# Tuning a minibinder against a Christensenella DUF3793 protein

The target is a DUF3793 family protein from Christensenella, or possibly one domain of it. The binder is a helical minibinder of 92 residues.

Target sequence: MGTHRDFEKILARHCAPTIAGKKPASLVSLKKNKVDAEKWLYWYTRGMRKRGVYFYGLCDCEDRKLVLIYHEKLLRKILRKPNVRAYLFGCGYKETSFHAMLERLAQRVRECGDFPHEIGLFLGYPLSDVLGFIRHGGKNYKLAGPWKVYAGEKKARRLFERYRALSDAFDALIKEGKTIMCY

Starting binder sequence: DDDDEDEEIAEALLKILENSKDDDKRLAAFAMLAMLGRDDKENGEFLIKLYAKEYKNSISKRVKDVMDKLLKADPSGRRELIKSMLGSIFKE

This is the structural model for those sequences.
């Protein structure tokens, strides 16, 4: 099993913008033969909670655990947007409570065998890009990074650069022998 | 502020979506919700058509009139139009 340092490297690579309060959520797949997910999720729960960041299990599959790491304030703000609520309602998100939406997302992930398109909204992708992906079948995008961009590529490029810089800052803390919780 | 007002309007629209037995009222409420507070008309129109396709074969004249009014308005005008329509369309 990996150390908490190995777990922090995973968080730095995939979750730094969320932990830093700049992204509503991040998604990690924790391979069970490489990471003791239950131990390290529990260990970091209190420290993350202090900054309004939480873990939510989406799928506990045979060889991996899929976890949503989310900044509650930012994610609630996204999920309150009327056009986002309209889209999610159409996807079967009939319950309006925050935790019911997380529960429904987990159900959708299990049902799809892959990721449902609406997960992008939880991860902070603009609705225009989520719908653009659907409209174009994943083709004819203007920019690709953490997601495929169909509009506002200049703004998206700046955001992608900011996310990369946050990941680098977390990696630097680890290289200095510090915890990412120092950030 | 406008975000708080939009949230109250959205809650009213969601109640109609959940509880109304009138399919035209439901689709009109969906259109209002999809268009509220944003200047992304193309995405709002796409959302409405996607939802309508899933639940109906066609869009009634009443709902089409609602969509046309929403598409012509800017975000501020859309909010006021939706408030007015909530008072008239959904009262019977």
């Amino acid at each position: 099993m990996g150390t908490h340092r190995d777990f922090e490297k995973i968080l730095a690579r995939h979750c730094a913008p969320t932990i830093a309060g700049k992204k509503p959520a991040s998604l990690v797949s924790l391979k069970k033969n490489k990471v003791d997910a239950e131990k390290w999720l529990y260990w970091y729960t209190r420290g993350m909670r202090k900054r309004g960041v939480y873990f939510y299990g989406l799928c506990d599959c045979e060889d991996r655990k899929l976890v949503l790491i989310y900044h509650e304030k930012l994610l609630r703000k996204i999920l309150r947007k009327p056009n986002v609520r309209a889209y999610l309602f159409g996807c079967g998100y009939k319950e309006t409570s925050f935790h019911a939406m997380l529960e429904r997302l987990a159900q959708r992930v299990r049902e799809c065998g892959d990721f449902p398109h609406e997960i992008g909204l939880f991860l902070g992708y603009p609705l225009s890009d989520v719908l653009g992906f659907i409209r174009h079948g994943g083709k004819n995008y203007k920019l690709a990074g953490p997601w495929k961009v169909y509009a506002g590529e200049k703004k998206a490029r700046r955001l992608f650069e900011r996310y990369r810089a946050l990941s680098d800052a977390f990696d630097a803390l680890i290289k200095e022998g510090k915890t990412i919780m120092c950030y | 502020d406008d975000d708080d007002e939009d949230e109250e309007i959205a809650e009213a629209l969601l109640k109609i979506l959940e509880n109304s037995k009138d399919d035209d009222k439901r689709l009109a409420a969906f259109a209002m919700l999809a268009m509220l507070g944003r200047d992304d008309k193309e995405n709002g129109e796409f959302l409405i058509k996607l939802y309508a396709k899933e639940y109906k074969n066609s869009i009634s004249k009443r709902v089409k009139d609602v969509m046309d009014k929403l598409l012509k308005a800017d975000p501020s005008g859309r909010r006021e139009l939706i408030k007015s329509m909530l008072g008239s369309i959904f009262k019977e």

The target's site comprises a helical stretch from R80 to G90, the loop residues K94 and T96, and a second helical patch from L127 to R135. All structures and binding outcomes here are computed, not measured. Each trial mutates the best design so far and is compared with it.

## Trial 1: L17M

L17M is predicted to bind far worse than the starting design. In the binder's helix 1, L17 rests against target F89. Methionine keeps that contact, but the binder shifts, losing the contacts of its L36 with target P82 and its N43 with target S128. Leucine's shape may matter here, beyond its hydrophobicity.

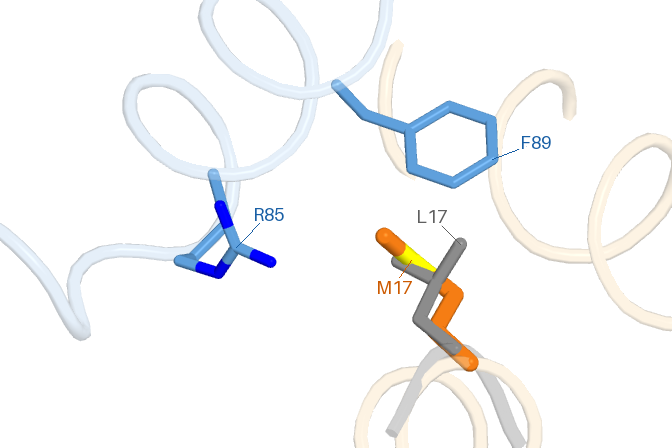
L17M near target R85 and F89, with the old binder laid onto the new pose (old side chain gray, new orange, target residues blue). Only one of the repeated predictions is pictured each time, with dashes for its possible hydrogen bonds; the description keeps to bonds found in a majority of the models.

## Trial 2: L47F

L47F produces much weaker predicted binding. L47, in binder helix 3, sits against target Y87 and L131. With phenylalanine, the binder cannot be placed reliably. A rigid ring is plausibly too bulky for this spot.

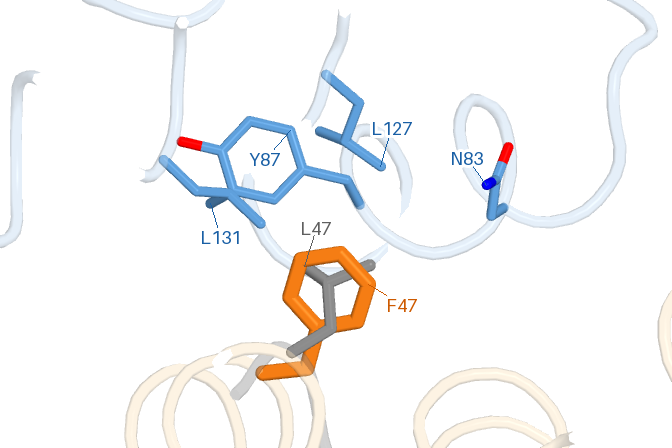
L47F with target N83, Y87, L127 and L131.

## Trial 3: A34L

A34L is a large loss for predicted binding. A34, in binder helix 2, only grazes target N83 and A86, and the leucine variant has no dependable pose. Light contact need not mean spare room: alanine may be about all that fits.

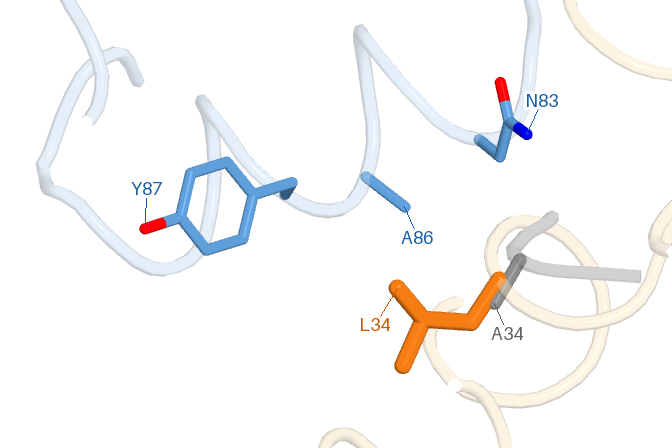
A34L beside target N83, A86 and Y87.

## Trial 4: F30L+L47A

F30L+L47A falls far short of the best design so far in predicted binding. In binder helix 2, F30 lies against target A86, whereas leucine makes no consistent contact. A47 keeps target L131 but gives up Y87. The binder moves, bringing its L50 onto target Y87 and its E54 onto G90, while its N43 leaves S128 and its F46 leaves L131. Both mutations remove hydrophobic bulk, and either could be responsible.

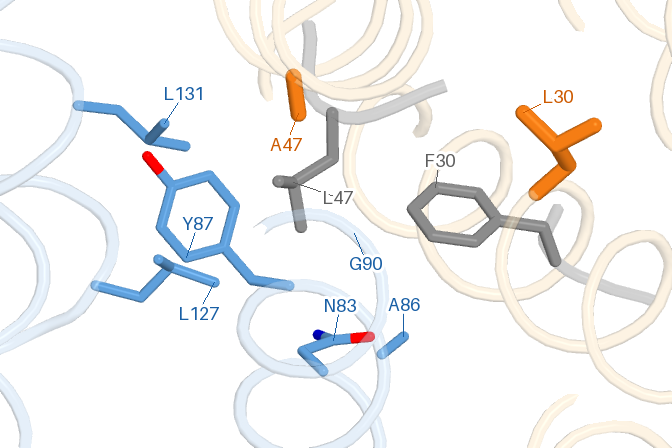
F30L+L47A among target N83, A86, Y87, G90, L127 and L131.

## Trial 5: A10S+E42K

The modelled result of A10S+E42K is far weaker binding. A10 in binder helix 1 touches target P82, and E42 in helix 3 forms a salt bridge with target R135. The variant has no trustworthy pose. Serine adds polarity at a nonpolar contact and lysine may repel the arginine, but their effects cannot be separated.

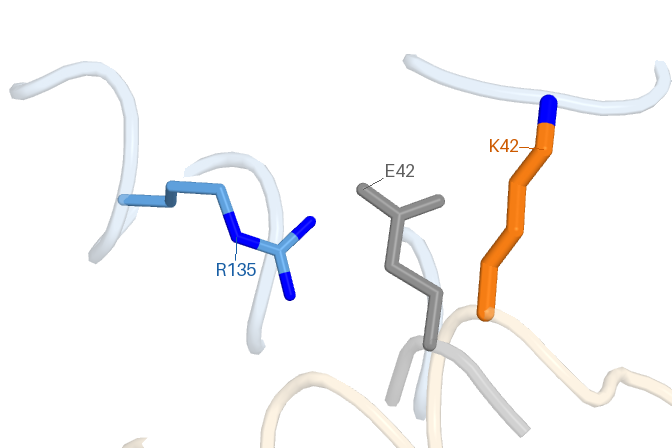
E42K near target R135, with the variant laid onto the earlier design's pose.

## Trial 6: L36Y+Y51H

L36Y+Y51H is a loss for predicted binding. At binder loop position 36, tyrosine keeps leucine's contact with target P82. In binder helix 3, Y51 covers target F89 and G90, which the smaller histidine only brushes. That thinner contact is a possible cause, though L36Y may contribute.

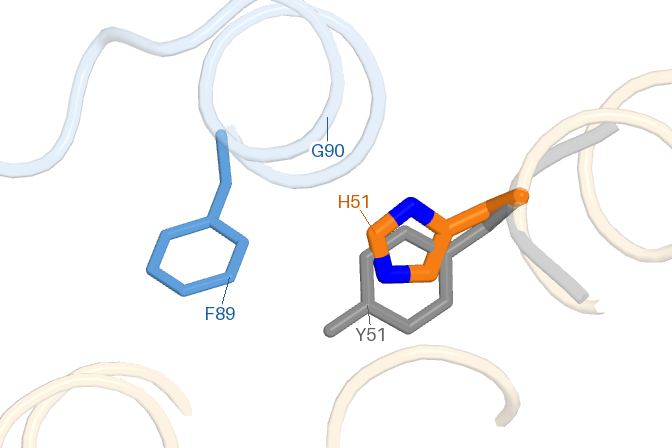
Y51H beside target F89 and G90.

## Trial 7: E18N

E18N is predicted to outperform the best design so far by a wide margin. E18, in binder helix 1, only skims target F89, K94 and T96. Asparagine makes a hydrogen bond to the backbone of K94. Its shorter, neutral amide can donate as well as accept hydrogen bonds, which likely suits this target loop. E18N is carried forward.

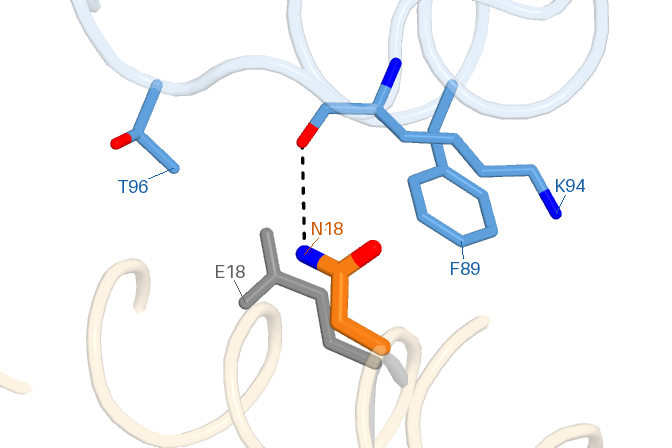
E18N with target F89, K94 and T96.

## Trial 8: E11H+F30Y

E11H+F30Y yields tighter predicted binding. By this stage E11, in binder helix 1, only grazes target R85 and T96, and histidine has no lasting contact. Y30 keeps phenylalanine's contact with target A86, adds a hydrogen bond to its backbone, and reaches F89. Binder D4 also gains a salt bridge with target R80, while binder L33 leaves R85. Tyrosine's ring and hydroxyl offer an appealing explanation, but neither mutation is tested alone. Both are carried forward.

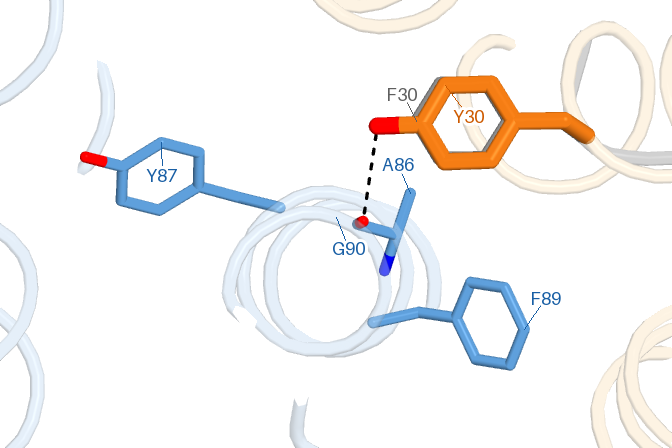
F30Y with target A86, Y87, F89 and G90.

## Trial 9: Y30Q

Y30Q is a major loss for computed binding. Glutamine preserves the hydrogen bond to the target's A86 backbone and still touches F89, but no longer packs against A86. The binder shifts: its D4 and E7 lose their salt bridges with target R80, and its L14 moves from target F89 to P82. The hydrogen bond seems insufficient without an aromatic ring.

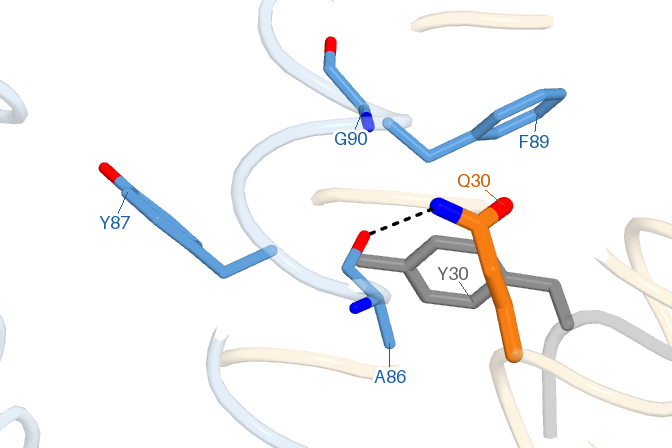
Y30Q with target A86, Y87, F89 and G90.

## Trial 10: L17I+L33F

L17I+L33F underperforms the best design so far in predicted binding. I17 gives up target F89 and only grazes R85. In binder helix 2, F33 keeps leucine's contacts with target P82 and A86 and adds N83. The pose changes, breaking the salt bridges to target R80. Binder D23 pairs with target K94, but binder R26 comes close to the like-charged target R85. This pair alone cannot show which mutation is costly.

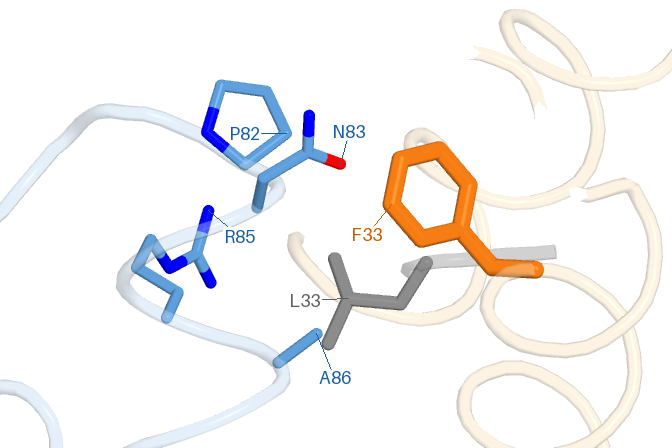
L33F with target P82, N83, R85 and A86.

## Trial 11: D22S

D22S leaves predicted binding essentially unaltered. Neither residue at this binder loop position holds a contact with the target, which probably explains the tolerance. Elsewhere, binder D3 gains a backbone hydrogen bond to target R80, and binder Y51 slips off G90. The mutation is not kept.

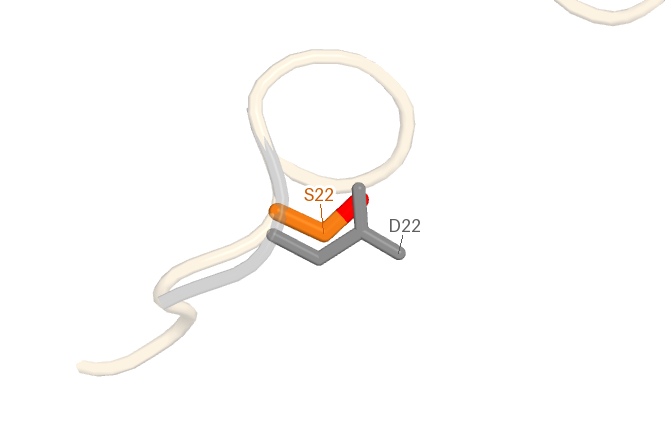
D22S, with no target residue close enough to be drawn.

## Trial 12: D1N+N43S

D1N+N43S is roughly neutral for predicted binding. The binder's first residue has no stable target contact in either form. N43, in binder helix 3, lies against target S128 and L131, while serine only brushes these and L127. A smaller polar residue appears acceptable here, but neither mutation is kept.

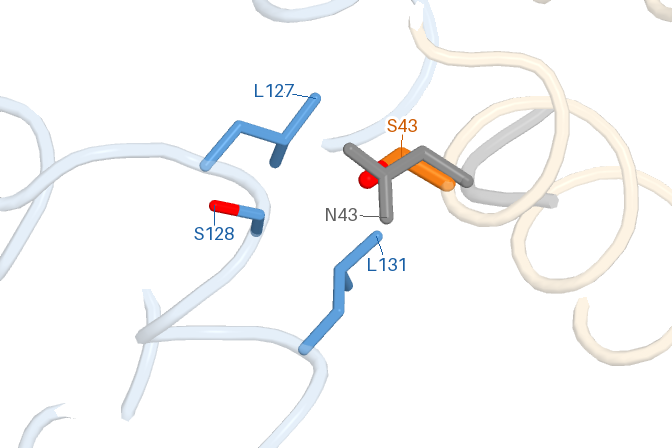
N43S beside target L127, S128 and L131.

## Trial 13: E7K

E7K is predicted to bind far worse than the best design so far. E7, in binder helix 1, lies along target R80 and forms a salt bridge with it. Lysine has no consistent contact, probably because the positive charges repel. As the binder shifts, its D4 also loses R80, and its L14 and L17 leave target F89. New polar contacts with target R85 and K94 do not appear to compensate.

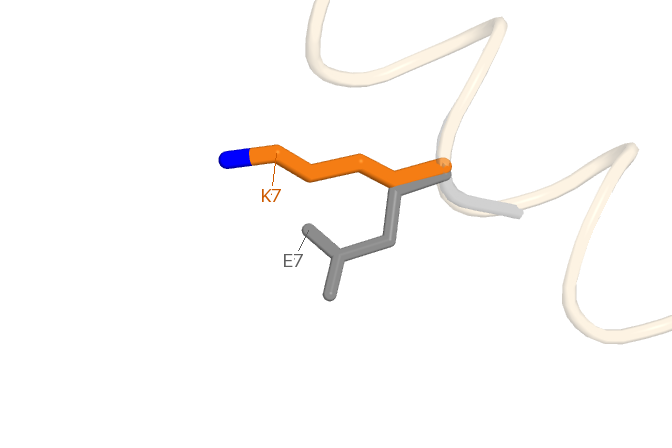
E7K, with the old binder laid onto the new pose and no target residue close enough to be drawn.

## Trial 14: N43R

N43R gives much weaker modelled binding. Arginine keeps asparagine's contact with target S128 but loses L131. Since serine loosens these contacts at little apparent cost, arginine's length or positive charge is the likelier problem.

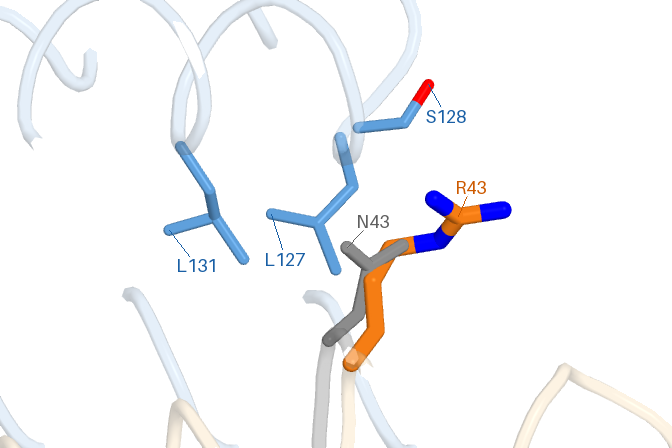
N43R beside target L127, S128 and L131.

## Trial 15: L17I

L17I alone is a large loss for predicted binding. Isoleucine leaves target F89 and only skims R85 and T96. The binder shifts, its L14 also leaves F89, and the salt bridges to target R80 break. Branching next to the backbone may spoil the fit that leucine achieves. This mutation could account for the loss in trial 10, where L33F may even have softened it.

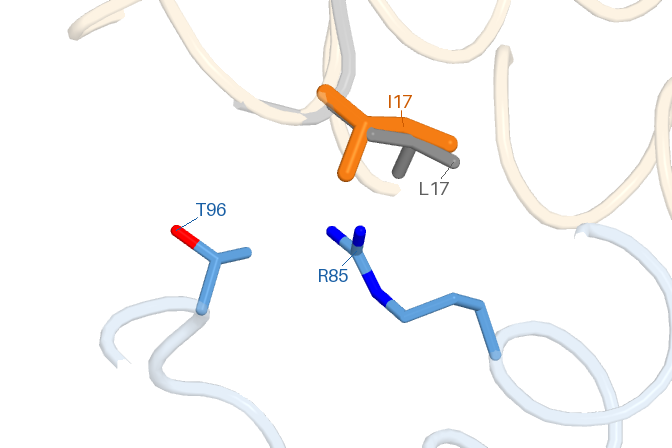
L17I near target R85 and T96, with the old binder laid onto the new pose.

## Trial 16: L14W+Y30E

L14W+Y30E lags far behind the best design so far in predicted binding. L14, in binder helix 1, now nestles against target F89 and T96, while Y30 engages A86 and F89. The variant cannot be positioned with confidence. Tryptophan may crowd the interface, and glutamate replaces a ring with a charge; either could explain the result.

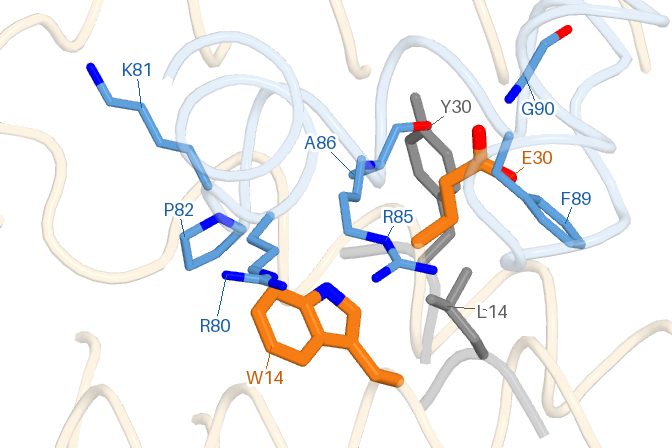
L14W+Y30E with target R80, K81, P82, R85, A86, F89 and G90.

## Trial 17: L17Y

L17Y is expected to weaken binding greatly. Leucine's contact with target F89 gives way to an uncertain pose. With methionine and isoleucine also faring poorly, this position seems to need leucine's particular shape.

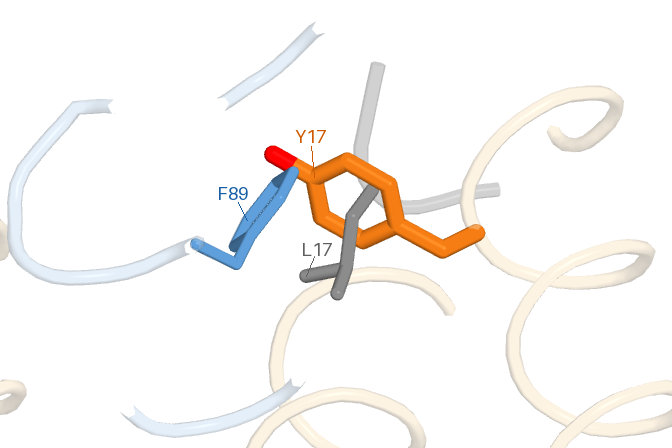
L17Y beside target F89.

## What this target wants from a binder

The best design overall comes from trial 8 and carries E11H+E18N+F30Y. It is predicted to bind far better than the start, with a confidently modelled interface.

Final binder sequence: DDDDEDEEIAHALLKILNNSKDDDKRLAAYAMLAMLGRDDKENGEFLIKLYAKEYKNSISKRVKDVMDKLLKADPSGRRELIKSMLGSIFKE

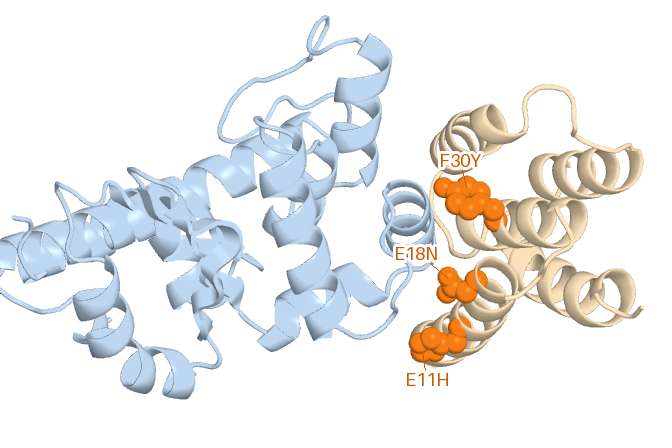
The final complex, with the target pale blue, the binder pale orange and side chains that differ from the start as orange spheres.

The predictions favor a closely fitted hydrophobic surface. Around target A86, F89 and G90, that means leucine at binder position 17 and an aromatic ring at 30, with tyrosine also reaching the target backbone. Binder L14 and Y51 complete this patch, though they are changed only in paired mutations. Binder L33 and L36 cover target P82, while F46 and L47 meet the patch around target L131.

For polar contacts, the predictions favor asparagine at binder position 18, bonded to the target's K94 backbone, and acidic residues at 4 and 7, facing target R80. Binder D39 adds a hydrogen bond to target N83, and position 43 suits a small, neutral polar side chain.

The predictions disfavor lysine at binder position 7, arginine at 43, extra bulk at 34 or 47, and loss of the ring at 30. They also warn against assuming that similar side chains are interchangeable: at 17, even isoleucine or methionine shifts the modelled pose.